# Editing a minibinder against a BolA family regulator

The target is a BolA family transcriptional regulator from Alphaproteobacteria.

Target sequence: MTAGTVAAAMERKLEQALAPDHLAVVDESDRHGGHAGARPGGQTHFRVEIVSAGFDGRSRLERQRLVYQILSEELAGPVHALSMTTRTPAEAAEDNEKHIK

Starting binder sequence: SVEELFEAAKRNAALLAEYFRRRGAKELARAGLEPLGIPKISLEEKVDENGNPYLEAVFVAETSAGIKYLLLRVYPEDLEKILAEVLAAQ

The predicted pose of the binder on its target:
Amino acid sequence: MTAGTVAAAMERKLEQALAPDHLAVVDESDRHGGHAGARPGGQTHFRVEIVSAGFDGRSRLERQRLVYQILSEELAGPVHALSMTTRTPAEAAEDNEKHIK
Amino acid sequence: SVEELFEAAKRNAALLAEYFRRRGAKELARAGLEPLGIPKISLEEKVDENGNPYLEAVFVAETSAGIKYLLLRVYPEDLEKILAEVLAAQ
Repeated sequence: MTAGTVAAAMERKLEQALAPDHLAVVDESDRHGGHAGARPGGQTHFRVEIVSAGFDGRSRLERQRLVYQILSEELAGPVHALSMTTRTPAEAAEDNEKHIK
Repeated sequence: SVEELFEAAKRNAALLAEYFRRRGAKELARAGLEPLGIPKISLEEKVDENGNPYLEAVFVAETSAGIKYLLLRVYPEDLEKILAEVLAAQ
């Protein structure tokens, strides 16, 4: 399964479920060496960045559970690792004000 | 303080690991998968892209569809709730 095919499906599902203000699906399968045990043996790793008002009123844990639920078919696919960031538009605006863009 | 919270997380690492193991197993079940054996959990303190600290919980399970890695960022507000929950269950 290629990262492009999986990424496109993930993008469609997240767009439909959350109508995000910002969405990035990043294939991190080729990251080199030695860090954080998300990548044994060179397996495919995806990181998803989502800003959506659909997260309003949910804790970050609840948001992450929702994203896993939306992407359950992709998770059931051959091999992949999944990580994510899940912010509301207000949280994203606060982060931009605190940090250099 | 966030430092005290992460120290409490270290002291209760086994309880947290069991919590995240159960959580990860539920996520696999929702995807129609079951672990082949006992899933592994690793916990590591990290800092996100905006300088905010969190605890990374990595759930690793062998399944019929291969090895699955579920990475969860646990920020202080959620970590506090989880710690209270797992300690209350003692």

Every structure here is predicted, and every outcome is computed from those models rather than measured.

## Asn52Glu

What does a negative charge on the binder's second strand do? The modelled interaction gets much stronger. Asn52 only grazes target Asp95, whereas Glu52 forms a salt bridge with target Arg60. Nearby contacts also shift, but the likeliest explanation is that glutamate has both the reach and the charge to pair with arginine. This variant becomes the best design so far.

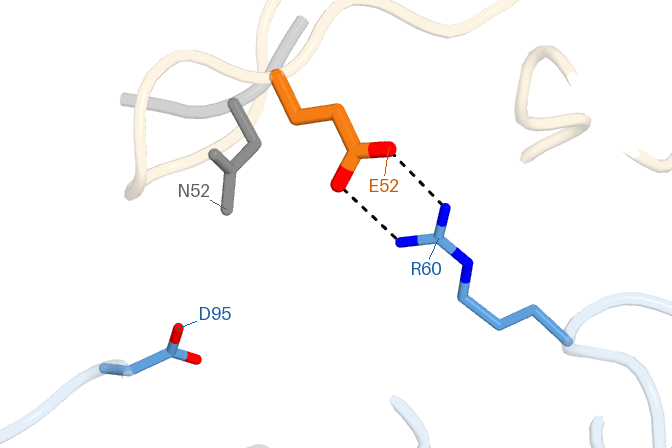
Asn52Glu, with the old side chain in gray, the new one in orange, and target Arg60 and Asp95 in blue. Each close-up shows one of several predicted models, with close polar atoms joined by dashes; the text follows the consensus of the predictions, so the two can differ.

## Lys68Asn + Asp78Gln

Can neutral amides replace charges on the third strand and second helix? The modelled interaction becomes far weaker, and no reliable pose emerges. Before the edits, Lys68 hydrogen bonds to the backbone of target Leu75, Gly77 and Val79, while Asp78 bonds to target Ser59 and the Leu61 backbone. Disturbing either site could be responsible.

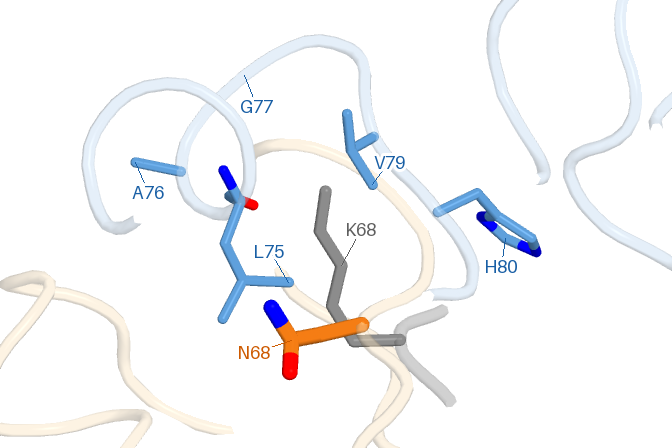
Lys68Asn, laid onto the earlier pose beside target Leu75, Gly77 and Val79.

## Phe59Tyr + Leu71Ile

What comes of adding a hydroxyl on the second strand and moving a side-chain branch on the third? The modelled interaction strengthens. The contacts do not explain why: position 59 has no consistent target contact, and Ile71 keeps a backbone hydrogen bond to target Tyr68 but loses leucine's contact with Ser83. Binder positions 69 and 71 also lose their backbone pairing with target Leu82. Both edits are carried forward, and neither can be credited alone.

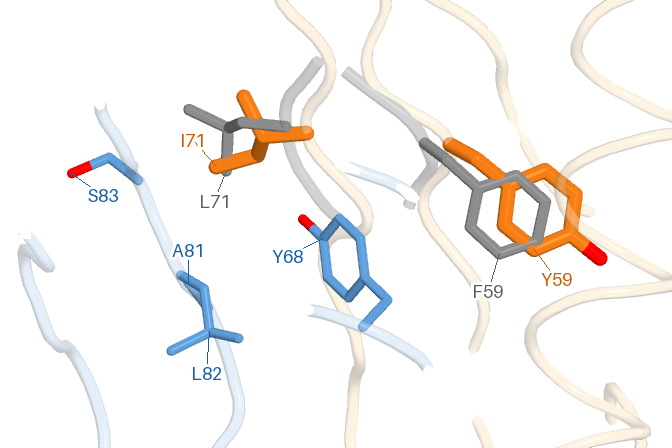
Leu71Ile and Phe59Tyr with target Tyr68, Ala81, Leu82 and Ser83.

## Ile67Thr + Asp78Thr

How do threonines fare on the third strand and second helix? The modelled interaction weakens sharply, and the binder cannot be placed with confidence. Ile67 only brushes target His80, so suspicion falls on replacing Asp78, which engages target Ser59 and Leu61. With both changed together, that remains an inference.

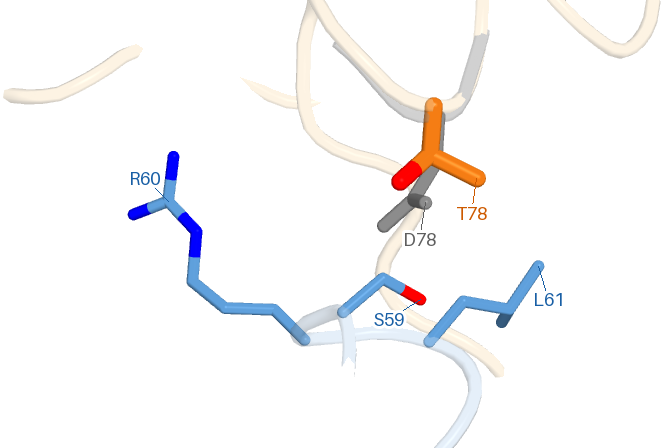
Asp78Thr, laid onto the earlier pose near target Ser59, Arg60 and Leu61.

## Lys68Ser

What happens when this third-strand lysine alone becomes serine? The result is a much weaker modelled interaction. Ser68 scarcely reaches target Leu75, the hydrogen bonds to the target backbone disappear, and binder Leu70 loses its Leu75 contact too. Lysine's long chain probably delivers its charged amine to backbone carbonyls that a short serine cannot reach.

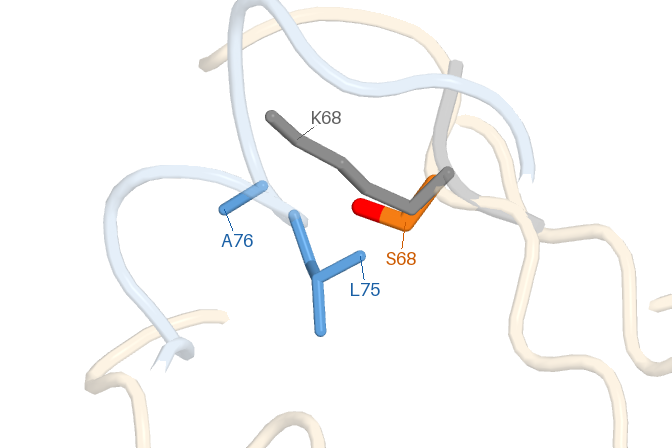
Lys68Ser near target Leu75 and Ala76, with the old binder laid onto the new pose.

## Ala31Tyr + Tyr75Glu

What if the first helix gains a ring while the loop after the third strand trades one for an acid? The modelled interaction gets far weaker. The new contacts look attractive, with Tyr31 lying against target Ser72, Leu75 and Ala76, and Glu75 forming a salt bridge to target Arg60. However, binder Glu52 loses its own bridge, and binder Arg30 sits near the like charge of target Arg65. These side effects may outweigh the local gains.

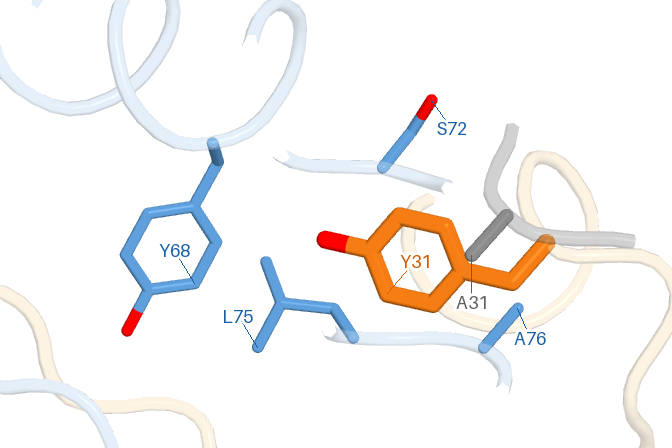
Ala31Tyr with target Tyr68, Ser72, Leu75 and Ala76.

## Glu27Asp + Glu77Asp

Does shortening an acid in each helix matter? The modelled interaction stays about the same. Position 27 gives up a faint contact with target Arg65, and Asp77 preserves the salt bridge to target Arg60, so either length appears to serve there. Neither edit is kept.

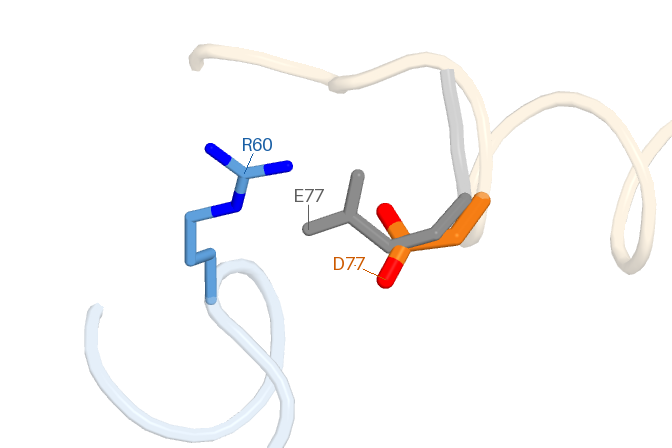
Glu77Asp beside target Arg60.

## Glu49Gln + Tyr75Asp

What follows when one binder loop loses an acid and another gains one? The modelled interaction weakens. Position 49 loses only a glancing contact with target Thr85. Asp75 forms a salt bridge with target Arg60, where tyrosine rested, but binder Glu52 and Glu77 lose theirs, and Asp78 loses its bond to target Ser59. The new acid may displace the arginine's existing partners.

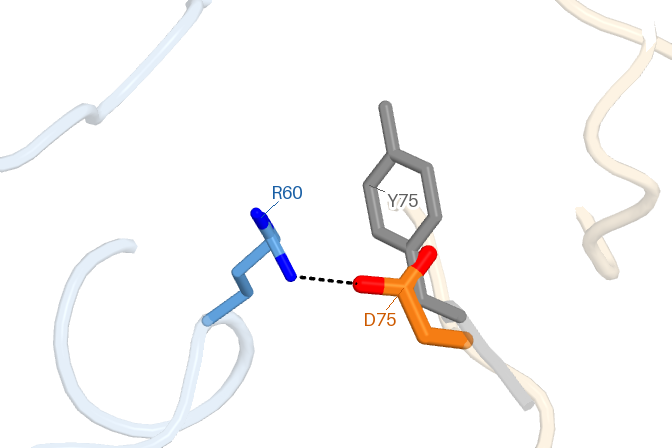
Tyr75Asp beside target Arg60.

## Ile67Gln + Tyr75Met

How does the binder respond to an amide on the third strand and methionine in the following loop? Its modelled interaction becomes much weaker. Gln67 still grazes target His80 and Met75 still lies against target Arg60, yet the salt bridges from binder Glu52 and Glu77 vanish. Methionine is neutral, so competing charge cannot be the whole story. Tyr75 may hold the arginine in position, although each replacement comes with another edit.

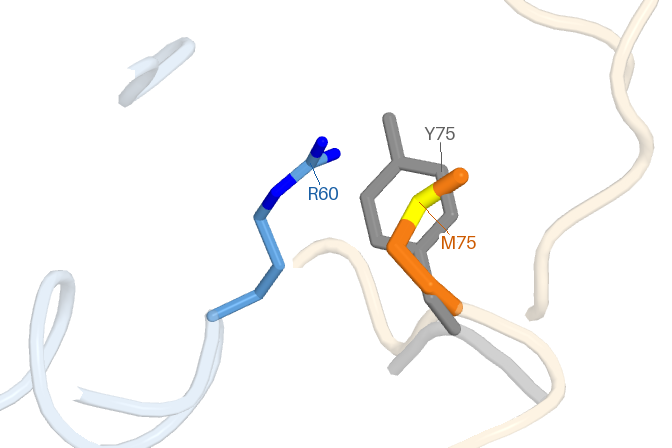
Tyr75Met beside target Arg60.

## Asp78Tyr

What does an aromatic ring do at this second-helix position? It greatly weakens the modelled interaction. The binder adopts a different pose, with Tyr78 against target Ala36 instead of Ser59 and Leu61. The ring is plausibly too large for the space that aspartate occupies at the start of the target helix.

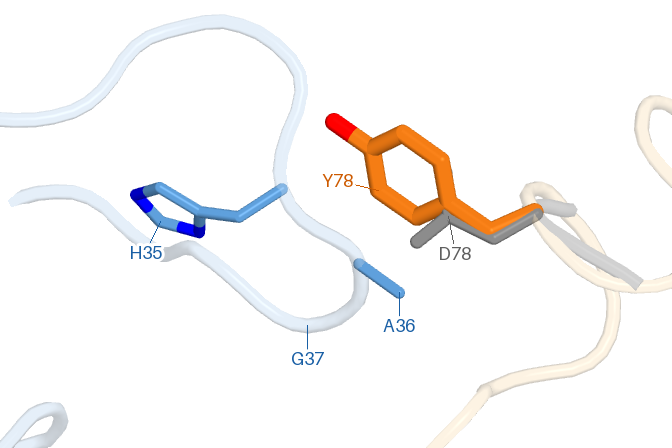
Asp78Tyr near target His35, Ala36 and Gly37, with the old binder laid onto the new pose.

## Glu52Ile

And a branched hydrocarbon in place of the second-strand glutamate? The modelled interaction is far weaker. Ile52 cannot form the salt bridge to target Arg60 and merely skims target Lys98. Binder Tyr69 and Ile71 regain backbone pairing with target Leu82, but that does not compensate. Both comparisons at position 52 thus point to the value of the charge pair.

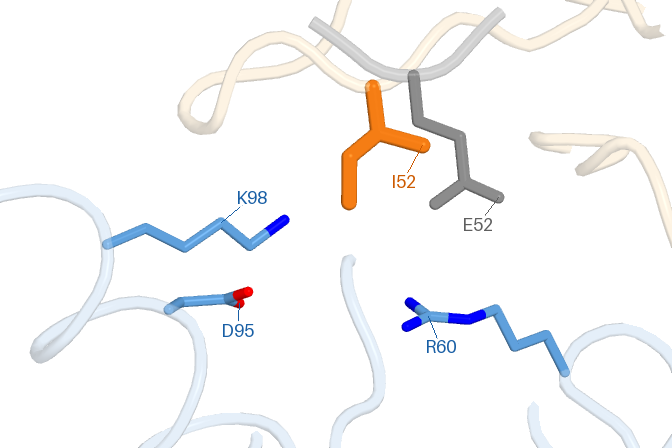
Glu52Ile with target Arg60, Asp95 and Lys98.

## Glu49Arg

Does reversing a charge in a binder loop make a difference? The modelled interaction is essentially unchanged. The binder's glutamate lightly touches target Thr85, and the arginine just as lightly touches the target's own Glu49. This position seems too peripheral for charge to count, and the edit is left behind.

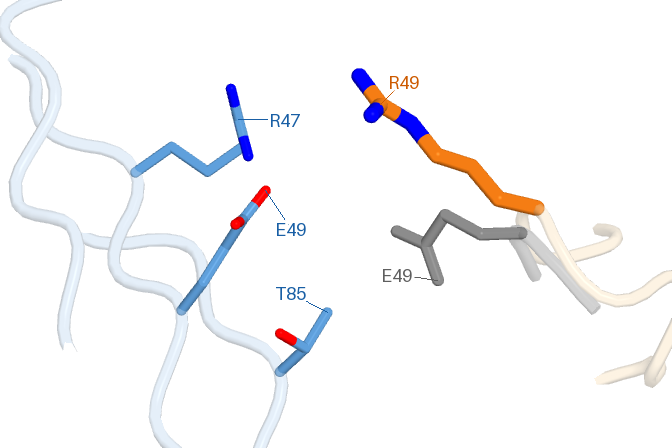
Binder Glu49Arg with target Arg47, Glu49 and Thr85.

## Ile67Thr + Leu70Phe

What about a hydroxyl and an aromatic ring together on the third strand? The modelled interaction holds roughly steady. Phe70 adds contact with target Tyr68 while keeping Leu75, although binder Lys68 stops resting on that leucine. Thr67 brushes target His80, as isoleucine does. Its tolerance here suggests that Asp78Thr was the costly member of the earlier threonine pair. The best design so far remains unchanged.

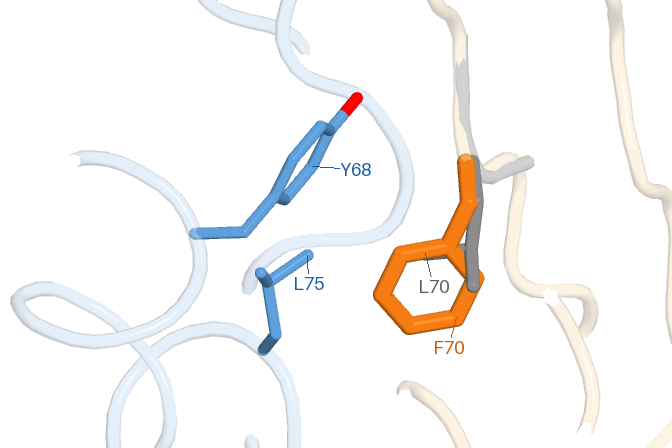
Leu70Phe with target Tyr68 and Leu75.

## Arg23Glu + Glu27Leu

What happens when the first helix has one charge reversed and another removed? The modelled interaction gets stronger. Arg23 places a positive charge beside target Arg65, whereas Glu23 forms a salt bridge with it. Glu27 hardly meets that arginine, but Leu27 settles against both it and target Tyr68. Charge pairing and added nonpolar contact could each help, and this variant cannot separate them. Both edits enter the best design so far.

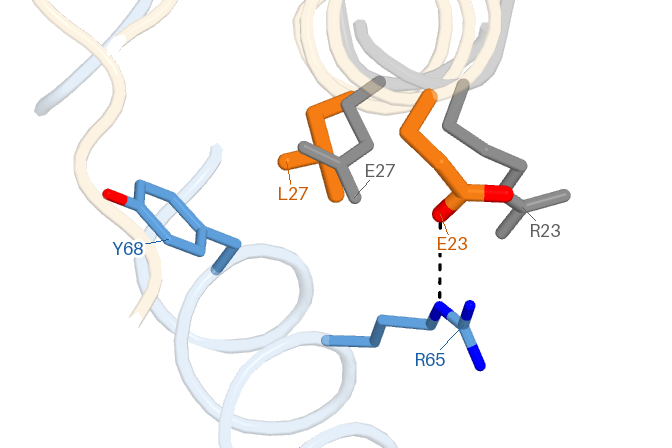
Arg23Glu and Glu27Leu with target Arg65 and Tyr68.

## Asn50Glu + Asp78Val

How does a new loop acid combine with valine on the second helix? The modelled interaction shows little change. Glu50 trades a hydrogen bond to target Asp95 for a close approach of like charges. Val78 stays against target Leu61 but loses aspartate's hydrogen bonds. The contacts do not explain this tolerance, especially as the similarly shaped threonine appears in a much poorer variant. Those bonds seem dispensable in this setting, though neither edit is retained.

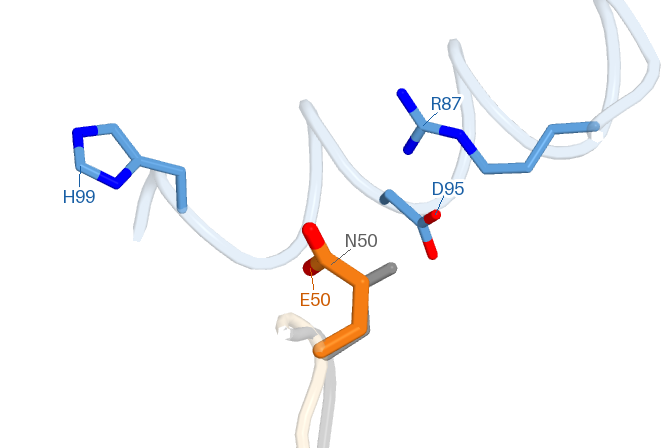
Asn50Glu with target Arg87, Asp95 and His99.

## Arg30Thr + Leu33Met

What do threonine in the first helix and methionine in the next loop bring? They leave the modelled interaction about where it was. Thr30 meets target Gln69 more fully than arginine does, and Met33 adds target Leu75 to leucine's contact with Ala76. Binder Ala31 loses its contacts with those last two residues, so packing may simply be redistributed. These edits are not carried forward.

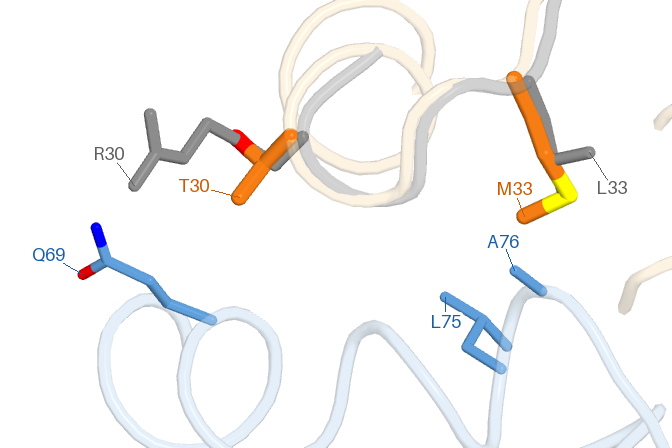
Arg30Thr and Leu33Met with target Gln69, Leu75 and Ala76.

## Arg73Ala

What is the effect of trimming a third-strand arginine to a methyl group? The modelled interaction remains much the same. Position 73 hydrogen bonds to target Gln64 through its backbone, which alanine preserves. That probably explains the tolerance, despite some lost packing at binder Leu70 and Ile71. The best design so far keeps arginine.

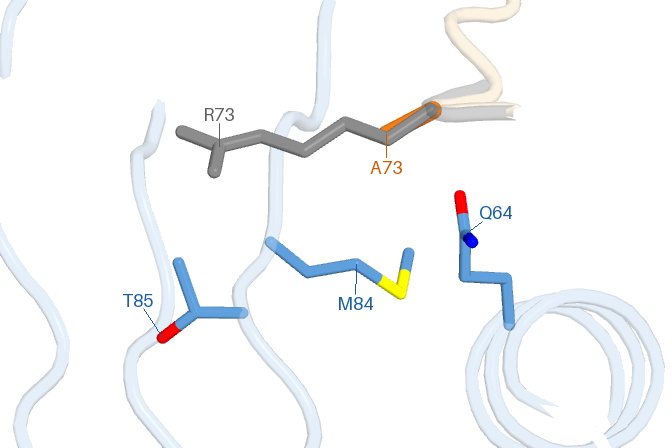
Arg73Ala with target Gln64, Met84 and Thr85.

## Arg30Ala + Ile67Val

How do smaller side chains on the first helix and third strand perform? The modelled interaction is about as strong as before. Arg30 only skims target Gln69 and Ser72, and alanine still brushes Ser72. Position 67 exchanges the contact that isoleucine now makes with target Ala36 for a faint one with His80. Neither original side chain appears to carry much of the interface, and the edits are set aside.

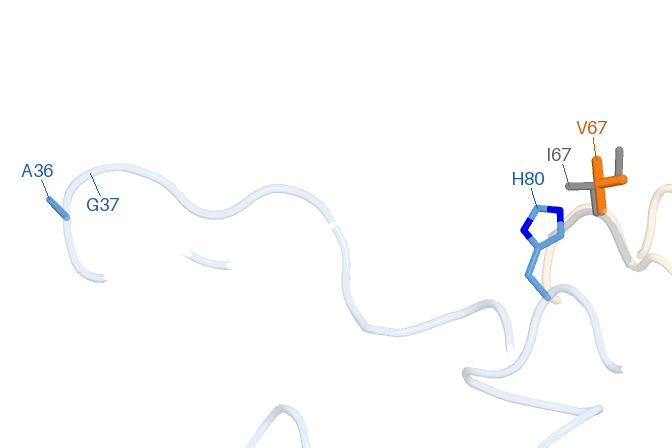
Ile67Val with target Ala36, Gly37 and His80.

## Leu27Phe + Lys68Met

What results from a ring on the first helix and methionine on the third strand? The modelled interaction weakens greatly. Met68 lies against target Leu75 and Ala76 but cannot make lysine's hydrogen bonds. Phe27 keeps target Tyr68 while exchanging Arg65 for Leu75, and binder Ala31 loses its packing. The missing amine fits the other results at position 68, though the larger ring may contribute. Neither edit is kept.

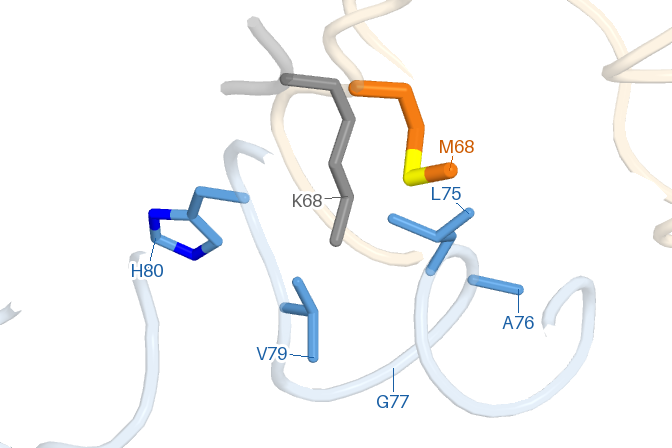
Lys68Met with target Leu75, Ala76, Gly77 and Val79.

## The resulting design

The best design overall carries Arg23Glu + Glu27Leu + Asn52Glu + Phe59Tyr + Leu71Ile. Its modelled interaction is much stronger than that of the start, and its interface is predicted with confidence.

Final binder sequence: SVEELFEAAKRNAALLAEYFRREGAKLLARAGLEPLGIPKISLEEKVDENGEPYLEAVYVAETSAGIKYLILRVYPEDLEKILAEVLAAQ

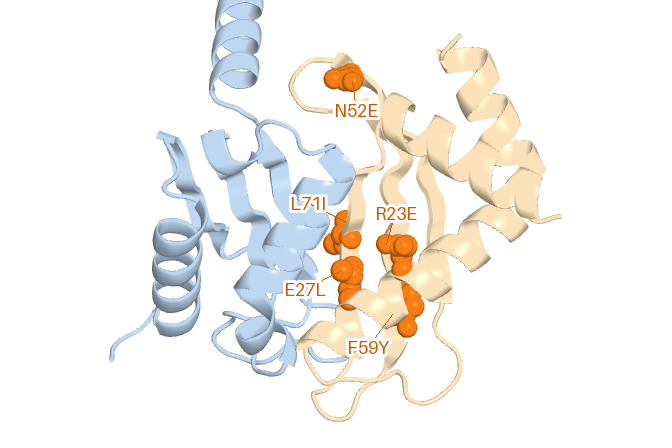
The final complex, with the target in pale blue, the binder in pale orange, and side chains that differ from the start as orange spheres.

## What does this target want from a binder?

The predictions most clearly favor glutamate at binder position 52, paired with target Arg60, and lysine at 68, donating hydrogen bonds to the backbone of target Leu75, Gly77 and Val79. Single edits support both choices. They also favor keeping Tyr75 against target Arg60, though that evidence comes from paired edits.

On the first helix, the favored combination is an acid at 23 facing target Arg65 and leucine at 27 against target Arg65 and Tyr68. The third strand supplies backbone hydrogen bonds at 71 and 73, with nonpolar side chains at 70 and 72 covering the target helix. Binder Tyr59 and Ile71 are favored together, for unclear reasons. At 78, aspartate is the best-supported choice beside target Ser59 and Leu61, although valine is tolerated in one pairing. Binder positions 30, 49 and 73 appear more forgiving.

The models argue against removing the amine at 68, removing the acid at 52, or putting a bulky ring at 78. They also discourage gaining a salt bridge at 75 at the expense of the one from Glu52, so a new contact should be weighed against those it displaces.